User: The target is the AbiEi antitoxin, a transcriptional regulator of a type IV toxin-antitoxin system from Micrococcales, possibly just one domain: MTVLTLDSARAAGLRKEEVYRMVEAGELERIGRGVYIRPGQVDPFLASLAGATAVKPMATMCLTSALVHHGLSDEIPFDTDVALPRGTRFPAGFEHVRWHSFDPSTFTAGRRRLAHDLELWVYSAERTIVDAYRLAHREGVDQAHEALRRWVRTPGNSPASLLRTAALFPRSVTTIRETLQVLL

The starting design is a 92-residue minibinder: DDLDDLFKDMSDEEVEAFMQYMRENQEELEEYLREHGGEDTEAVHHARLLLQMIKEFSEMTPEERKKHGPLYKFFFKLLLKRFRADVRRAQQ

Structure prediction before any mutation:
């Protein structure tokens, strides 16, 4: 996956003006301020995540985007959902990224590589379900229920993993408990 | 509040009682899967998950059982209640 920043372009011997000319010529596509990719090389959602990660290494795919990645939703999200630790400035110019600010103390819980050979990050299915419930007031409770229902149907999933993850968010456990009692 | 109880460690006696409770329900779940396991129903999926919970809890250390026991017990009882309701609906 080839992401070009103005810094990496300079290291490769490209001046700023050359990068801009390549964008005008359609040889590069701007995906964020100072962040470019070669058109057609990758899935647009992976391109947005790759660009975000090049600027902010803690960038982690979350919520609806992560649910779709895990097969827990059939949504077709317009934007890529990307988390950064609270206190991190959101990078400018990423028109197809929806930024989320997550608590630093639990930020890395369930964070894993998207693939073994990629430096891109996504939350586990279990962490994503927990996030969907604790943020259901904003993201929609129906999405969280569909995700949990699919997760239950998937052989080999670990209840211990889900419940240990939920326990990291004690204020959210009441919401999850009450919701499950009504809808399960 | 009941929320605090979900994060309070179980005593040794409470862990043993919960493990006994799971064991008492294990045969019902296994028998259901022997008869219906090829079906794609909510009851089958819940039975599989309940058996996985029993297996995972038995593989925990004693300290983990005490710490995670209350939330585990809550979720197990909820799913078991749902499983039985789904079985009753299927028989009607």
């Amino acid at each position: 996956m080839t992401v070009l920043t103005l810094d990496s372009a300079r290291a490769a011997g490209l001046r700023k003006e050359e990068v801009y000319r390549m964008v005008e010529a359609g040889e590069l596509e701007r995906i964020g301020r100072g962040v470019y990719i070669r058109p057609g090389q990758v899935d647009p959602f992976l391109a947005s995540l790759a660009g975000a990660t090049a600027v902010k290494p803690m960038a982690t795919m979350c919520l609806t985007s992560a649910l779709v990645h895990h097969g827990l939703s059939d949504e077709i999200p317009f934007d890529t959902d990307v988390a950064l630790p609270r206190g991190t400035r959101f990078p400018a110019g990423f028109e197809h990224v929806r930024w989320h600010s997550f608590d630093p103390s639990t930020f890395t819980a369930g964070r894993r590589r998207l693939a073994h050979d990629l430096e891109l990050w996504v939350y586990s299915a279990e962490r994503t379900i927990v996030d969907a419930y604790r943020l259901a007031h904003r993201e929609g409770v129906d999405q969280a229920h569909e995700a949990l229902r699919r997760w239950v149907r998937t052989p080999g999933n670990s209840p211990a993993s889900l419940l240990r993850t939920a326990a990291l968010f004690p204020r959210s456990v009441t919401t999850i408990r009450e919701t499950l009692q009504v809808l399960l | 509040d009941d929320l605090d109880d979900l994060f309070k460690d179980m005593s040794d006696e409470e862990v043993e009682a919960f493990m006994q409770y799971m064991r008492e329900n294990q045969e019902e779940l296994e028998e259901y899967l022997r008869e219906h396991g090829g079906e794609d129903t909510e009851a089958v999926h819940h039975a599989r998950l309940l058996l996985q919970m029993i297996k995972e809890f038995s593989e925990m250390t004693p300290e983990e059982r005490k710490k995670h026991g209350p939330l585990y017990k809550f979720f197990f009882k909820l799913l078991l209640k749902r499983f039985r309701a789904d079985v009753r609906r299927a028989q009607q």

Where does it sit?

Reply: Helices 1, 3 and 4 of the binder cover the target's C-terminal helices and a connecting loop, where hydrophobic side chains lie among several arginines. Residues numbered 148 and above are the target's, and lower numbers are the binder's. All structures and binding effects here are computed, not measured. Each variant is built on and compared with the template, the best design so far.

User: What does E56D + L78N do? Glu56 in helix 3 hydrogen-bonds to Ser158 and the Ala160 backbone, and Leu78 in helix 4 rests on Leu180 and Leu184.

Reply: Predicted binding is sharply reduced, and no reliable pose emerges. Aspartate may be too short for those hydrogen bonds, and polar asparagine is a poor partner for two leucines.

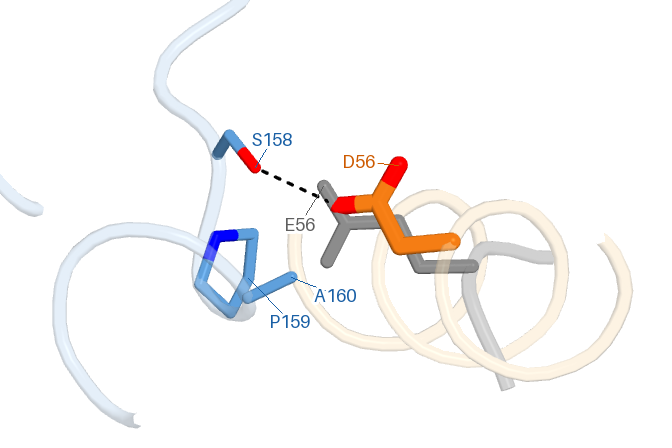
E56D beside Ser158, Pro159 and Ala160, with the old side chain gray, the new one orange and target residues blue. Only one of the repeated predictions is pictured each time, with dashes for its possible hydrogen bonds; only those that persist from model to model count as bonds in the text.

User: And D2T + E42R? Asp2 in helix 1 forms a salt bridge with Arg177, as Glu42 in helix 3 does with Arg153.

Reply: This variant comes out far behind in the prediction. The binder shifts and both bridges disappear: Thr2 has no lasting contact, and Arg42 only grazes Leu184. Removing acids and adding positive charge probably suits these arginines badly.

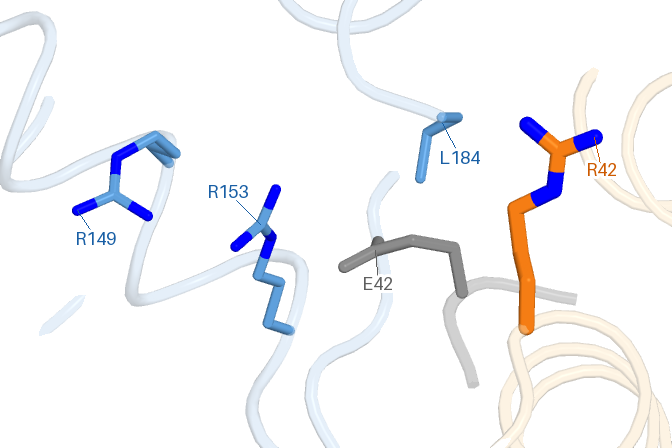
E42R with Arg149, Arg153 and Leu184.

User: What about E42Q + L71V? Glu42 pairs with Arg153, and Leu71 in helix 4 touches Leu163 and Ala167.

Reply: The pair is predicted to destabilize the complex severely, leaving its arrangement uncertain. Glutamine lacks the charge for a salt bridge, while valine has less reach than leucine and favors helices less.

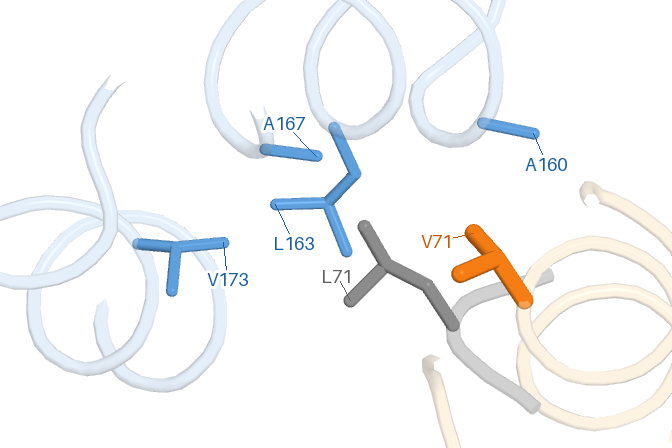
L71V among Ala160, Leu163, Ala167 and Val173.

User: How does E42D + H68E fare? Glu42 bridges to Arg153, and His68 in helix 4 lies against Arg164.

Reply: Predicted binding is improved, and this becomes the template. Asp42 keeps the Arg153 bridge, and Glu68 adds one to Arg164. In a shifted pose, His45 and His46 hydrogen-bond to the backbones of Val152 and Leu184, while Phe7 trades Pro170 and Val173 for Arg164. Better charge matching is plausible, though either substitution could be responsible.

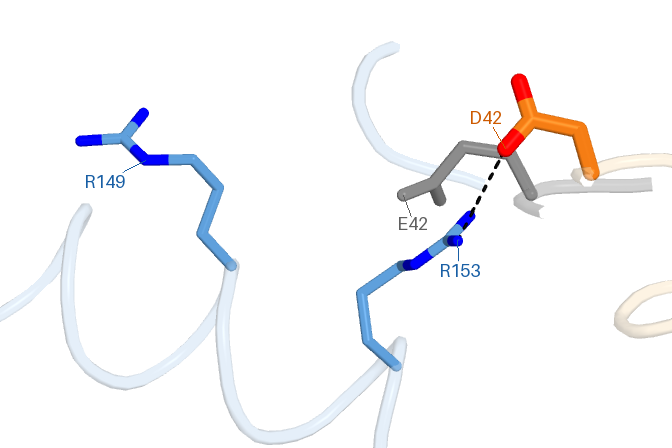
E42D with Arg149 and Arg153.

User: What happens with K67R + L71V? In helix 4, the Lys67 backbone hydrogen-bonds to Arg164, and Leu71 now meets Ala160, Leu163 and Arg164.

Reply: It is predicted to impair binding greatly, with no dependable placement. Arginine could make the same backbone bond, so suspicion falls on the shorter valine again, although L71V is not tested alone.

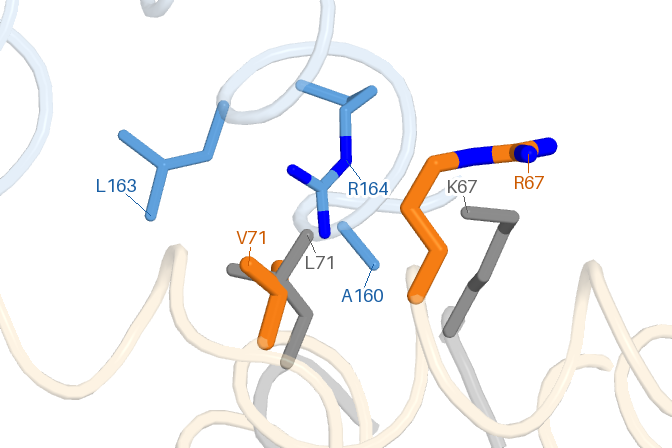
L71V and K67R near Ala160, Leu163 and Arg164.

User: And E68W + R82L? Glu68 pairs with Arg164, and Arg82 in helix 4 hydrogen-bonds to the backbones of Gln181 and Leu184.

Reply: Predicted binding is essentially unchanged, so the template stays. Trp68 lies against Arg164 and Ala167, Leu82 touches Leu184, and a shift in pose lets Asp40 bridge to Arg153. These contacts may offset the lost polar bonds.

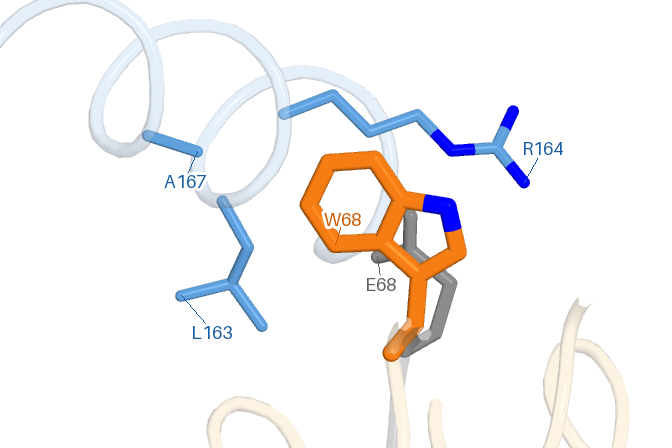
E68W with Leu163, Arg164 and Ala167, the old binder overlaid on the new pose.

User: What of D42E + R82L? Asp42 bridges to Arg153, and Arg82 has those same backbone bonds.

Reply: In the prediction it falls far behind. Glu42 keeps the bridge, Leu82 touches Leu184, and Leu71 loses Ala160, which hardly explains so large a drop. Since R82L is tolerated alongside Trp68, position 42 may prefer the shorter acid, or Trp68 may mask the cost of losing Arg82.

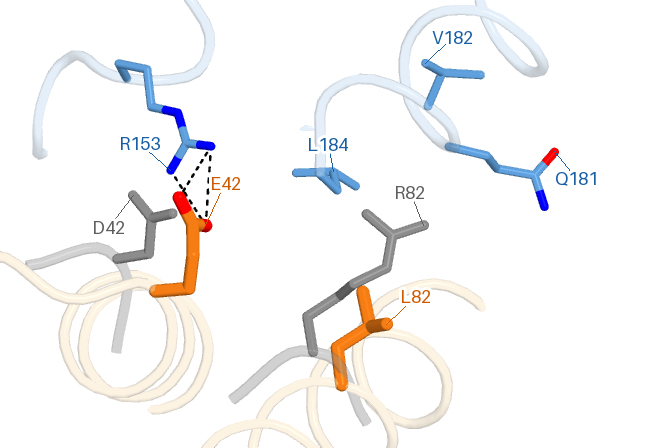
R82L and D42E with Arg153, Gln181, Val182 and Leu184.

User: What does D1N + L79R give? Asp1, at the N-terminus, has no consistent target contact, and Leu79 in helix 4 touches Leu184.

Reply: Predicted binding is greatly reduced, with no well-defined complex. Arg79 seems the likelier cause, since it replaces a hydrophobic contact with a positive charge near an arginine-rich surface.

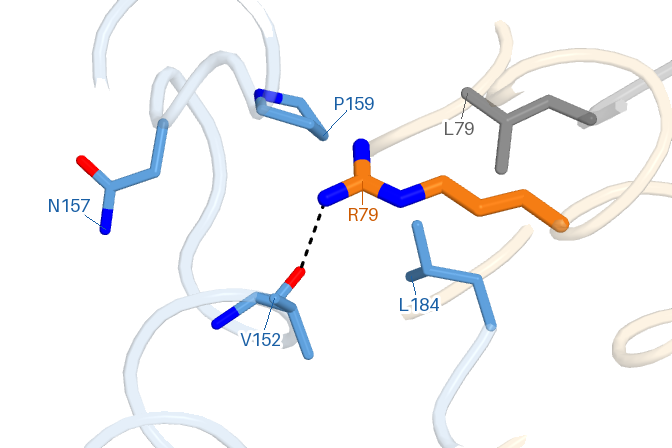
L79R with Val152, Asn157, Pro159 and Leu184.

User: How about L49A + E68K? Leu49 in helix 3 rests on Pro159, and Glu68 bridges to Arg164.

Reply: Together they are predicted to destabilize the complex strongly, and the pose is unresolved. Alanine probably leaves a gap at Pro159, while lysine would repel Arg164.

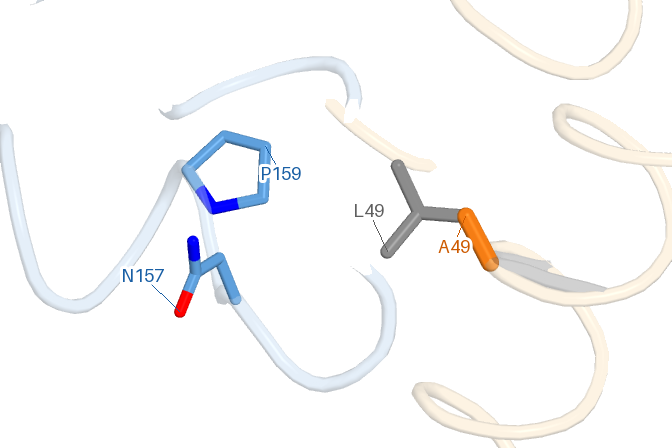
L49A near Asn157 and Pro159, the variant overlaid on the template's pose.

User: And L3I + L49F? Leu3 in helix 1 only brushes Val173, Thr174 and Arg177, and Leu49 rests on Pro159.

Reply: This variant comes out ahead in the prediction and is the new template. Ile3 settles against all three of those residues, and Phe49 spans Trp151, Val152 and Pro159. The binder shifts, giving up the His45 and His46 hydrogen bonds, while Phe7 returns to Pro170 and Asp40 bridges to Arg153. Fuller hydrophobic packing at either position, or both, probably helps.

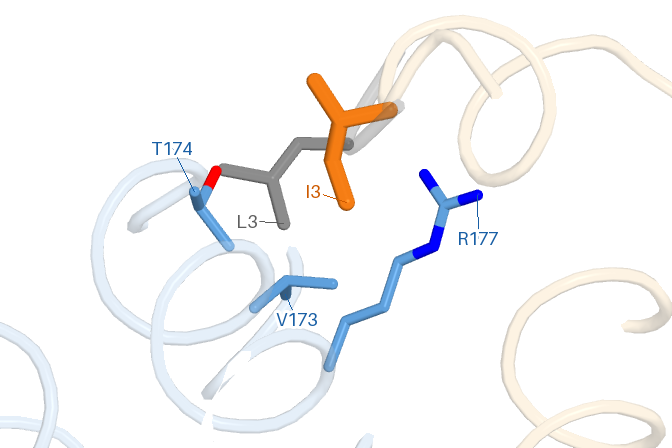
L3I with Val173, Thr174 and Arg177, the old binder overlaid on the new pose.

User: What comes of F75V + K81S? Both are in helix 4, Phe75 against Leu163 and Lys81 against Leu184.

Reply: Predicted binding is heavily reduced, and the binder finds no convincing position. Both side chains shrink, likely stripping cover from the two target leucines.

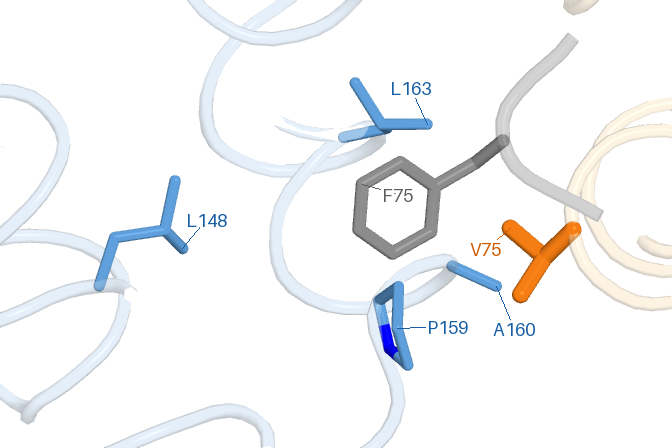
F75V with Leu148, Pro159, Ala160 and Leu163.

User: What about Q52K + F74M? Gln52 in helix 3 touches Pro159, and Phe74 in helix 4 lies on Arg177.

Reply: The pair is predicted to improve binding and is carried forward as the template. Lys52 keeps Pro159 and hydrogen-bonds to the Asn157 backbone, Met74 contacts both Val173 and Arg177, and Asp2 bridges to Arg177. Lysine's reach and methionine's flexibility may each contribute.

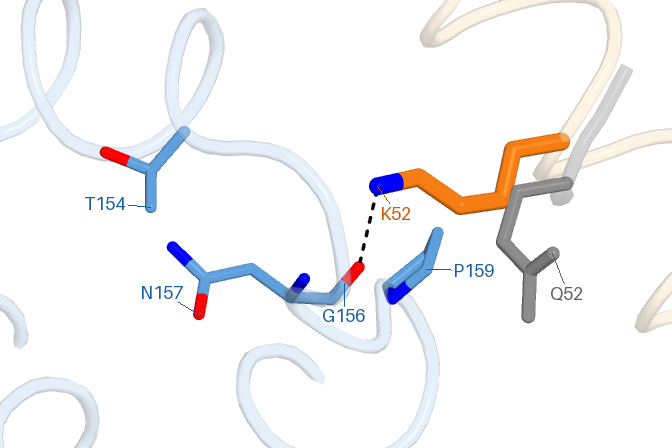
Q52K with Thr154, Gly156, Asn157 and Pro159.

User: And L71A + K81L? Leu71 now sits against Ala167 and Val173, and Lys81 against Leu184.

Reply: It ends up far behind in the prediction, without a trustworthy pose. Leucine could plausibly still touch Leu184, so a cavity left by Ala71 is the stronger suspect, consistent with both L71V variants.

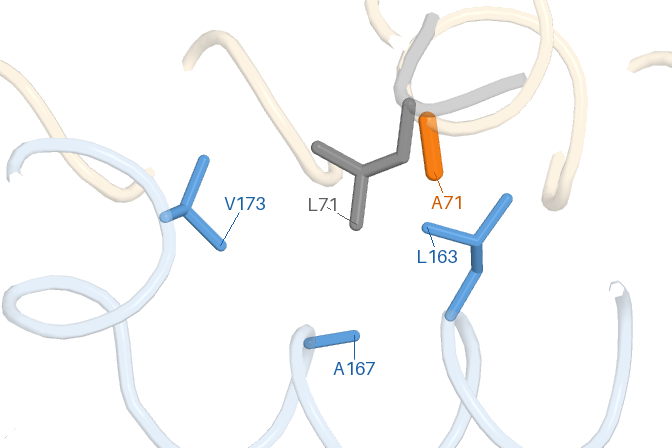
L71A with Leu163, Ala167 and Val173, the variant overlaid on the template's pose.

User: How does K52A + F75M do? Lys52 contacts the Asn157 backbone and Pro159, while Phe75 now reaches Leu148, Leu163 and Ile176.

Reply: Predicted binding is reduced. Ala52 touches Pro159 but loses the hydrogen bond, and Met75 keeps only Leu163. Either loss could matter, and methionine, like valine, may fill this hydrophobic patch less well than a ring.

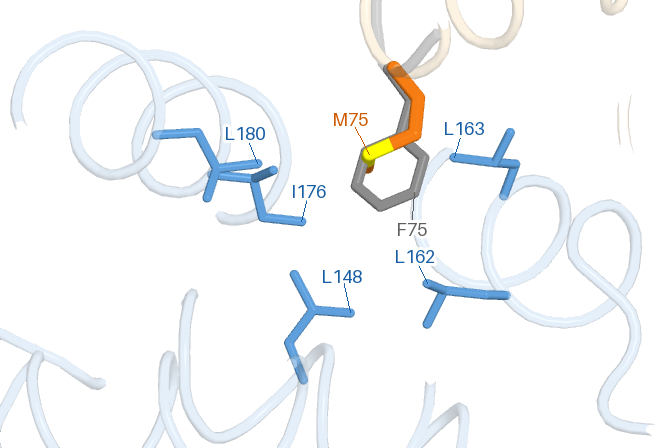
F75M among Leu148, Leu162, Leu163, Ile176 and Leu180.

User: What does D2A + F49K do? Asp2 pairs with Arg177, and Phe49 covers Trp151, Val152 and Pro159.

Reply: It is predicted to impair binding severely, with no credible docking arrangement. Alanine cannot form the salt bridge, and lysine would probably bury a charge against nonpolar residues.

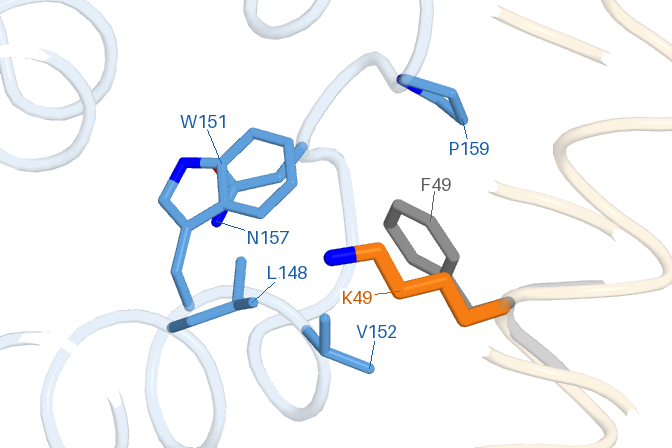
F49K with Leu148, Trp151, Val152, Asn157 and Pro159, the variant overlaid on the template's pose.

User: And M74Q + L78R? Met74 touches Val173 and Arg177, and Leu78 lies along Arg177, Leu180 and Gln181.

Reply: Predicted binding is sharply reduced, and the pose is uncertain. Both substitutions put polar groups into hydrophobic contacts, and Arg78 may also repel Arg177.

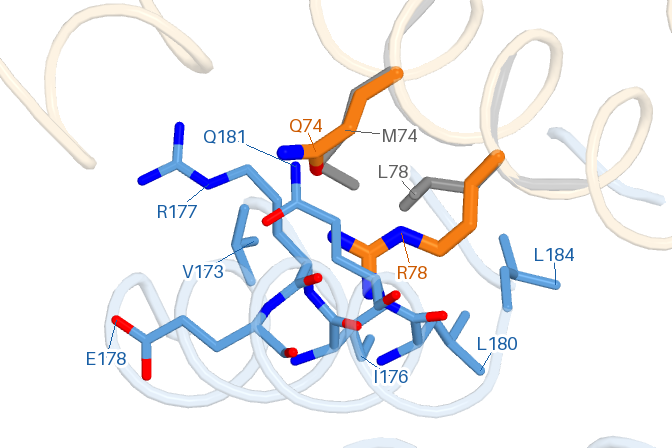
L78R and M74Q with Val173, Ile176, Arg177, Leu180 and Gln181, the variant overlaid on the template's pose.

User: Which design is best overall?

Reply: The template carrying L3I + E42D + L49F + Q52K + H68E + F74M comes out far ahead of the start in the prediction, with a confidently modelled interface. Its sequence is: DDIDDLFKDMSDEEVEAFMQYMRENQEELEEYLREHGGEDTDAVHHARFLLKMIKEFSEMTPEERKKEGPLYKMFFKLLLKRFRADVRRAQQ

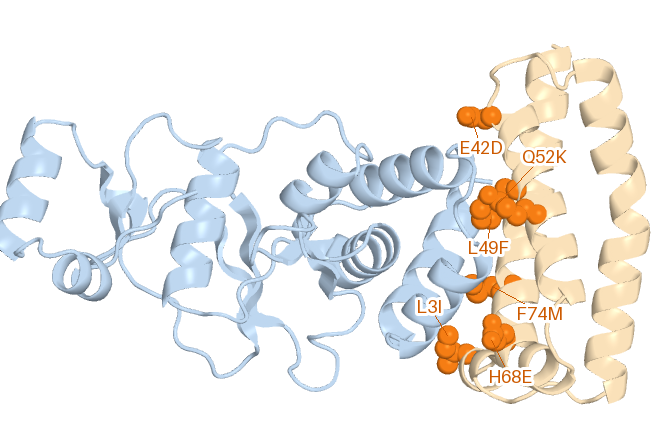
The final complex, with the target pale blue, the binder pale orange and side chains that differ from the start as orange spheres.

User: So what does this target want from a binder?

Reply: The predictions favor a well-filled hydrophobic center edged with acids, though paired substitutions leave each position's share uncertain. Phe49 covers Trp151, Val152 and Pro159, Phe75 reaches Leu148, Leu163 and Ile176, and Leu71 meets Ala167 and Val173. Ile3, Phe7, Met74 and Leu78 extend the packing along the target's last helix.

Around the edge, Asp2 faces Arg177, Asp40 and Asp42 face Arg153, with Asp42 also reaching Arg149, and Glu64 and Glu68 face Arg164. Tryptophan at 68 also appears tolerable, at least with Leu82. The target's loop suits long polar side chains, with Lys52 bonding to the Asn157 backbone and Glu56 to Ser158 and the Ala160 backbone.

The predictions disfavor variants that shrink the side chains at 49, 56, 71 or 75, put polar or charged groups at 49, 74, 78 or 79, remove the acids at 2 or 42, or point positive charge at the target's arginines.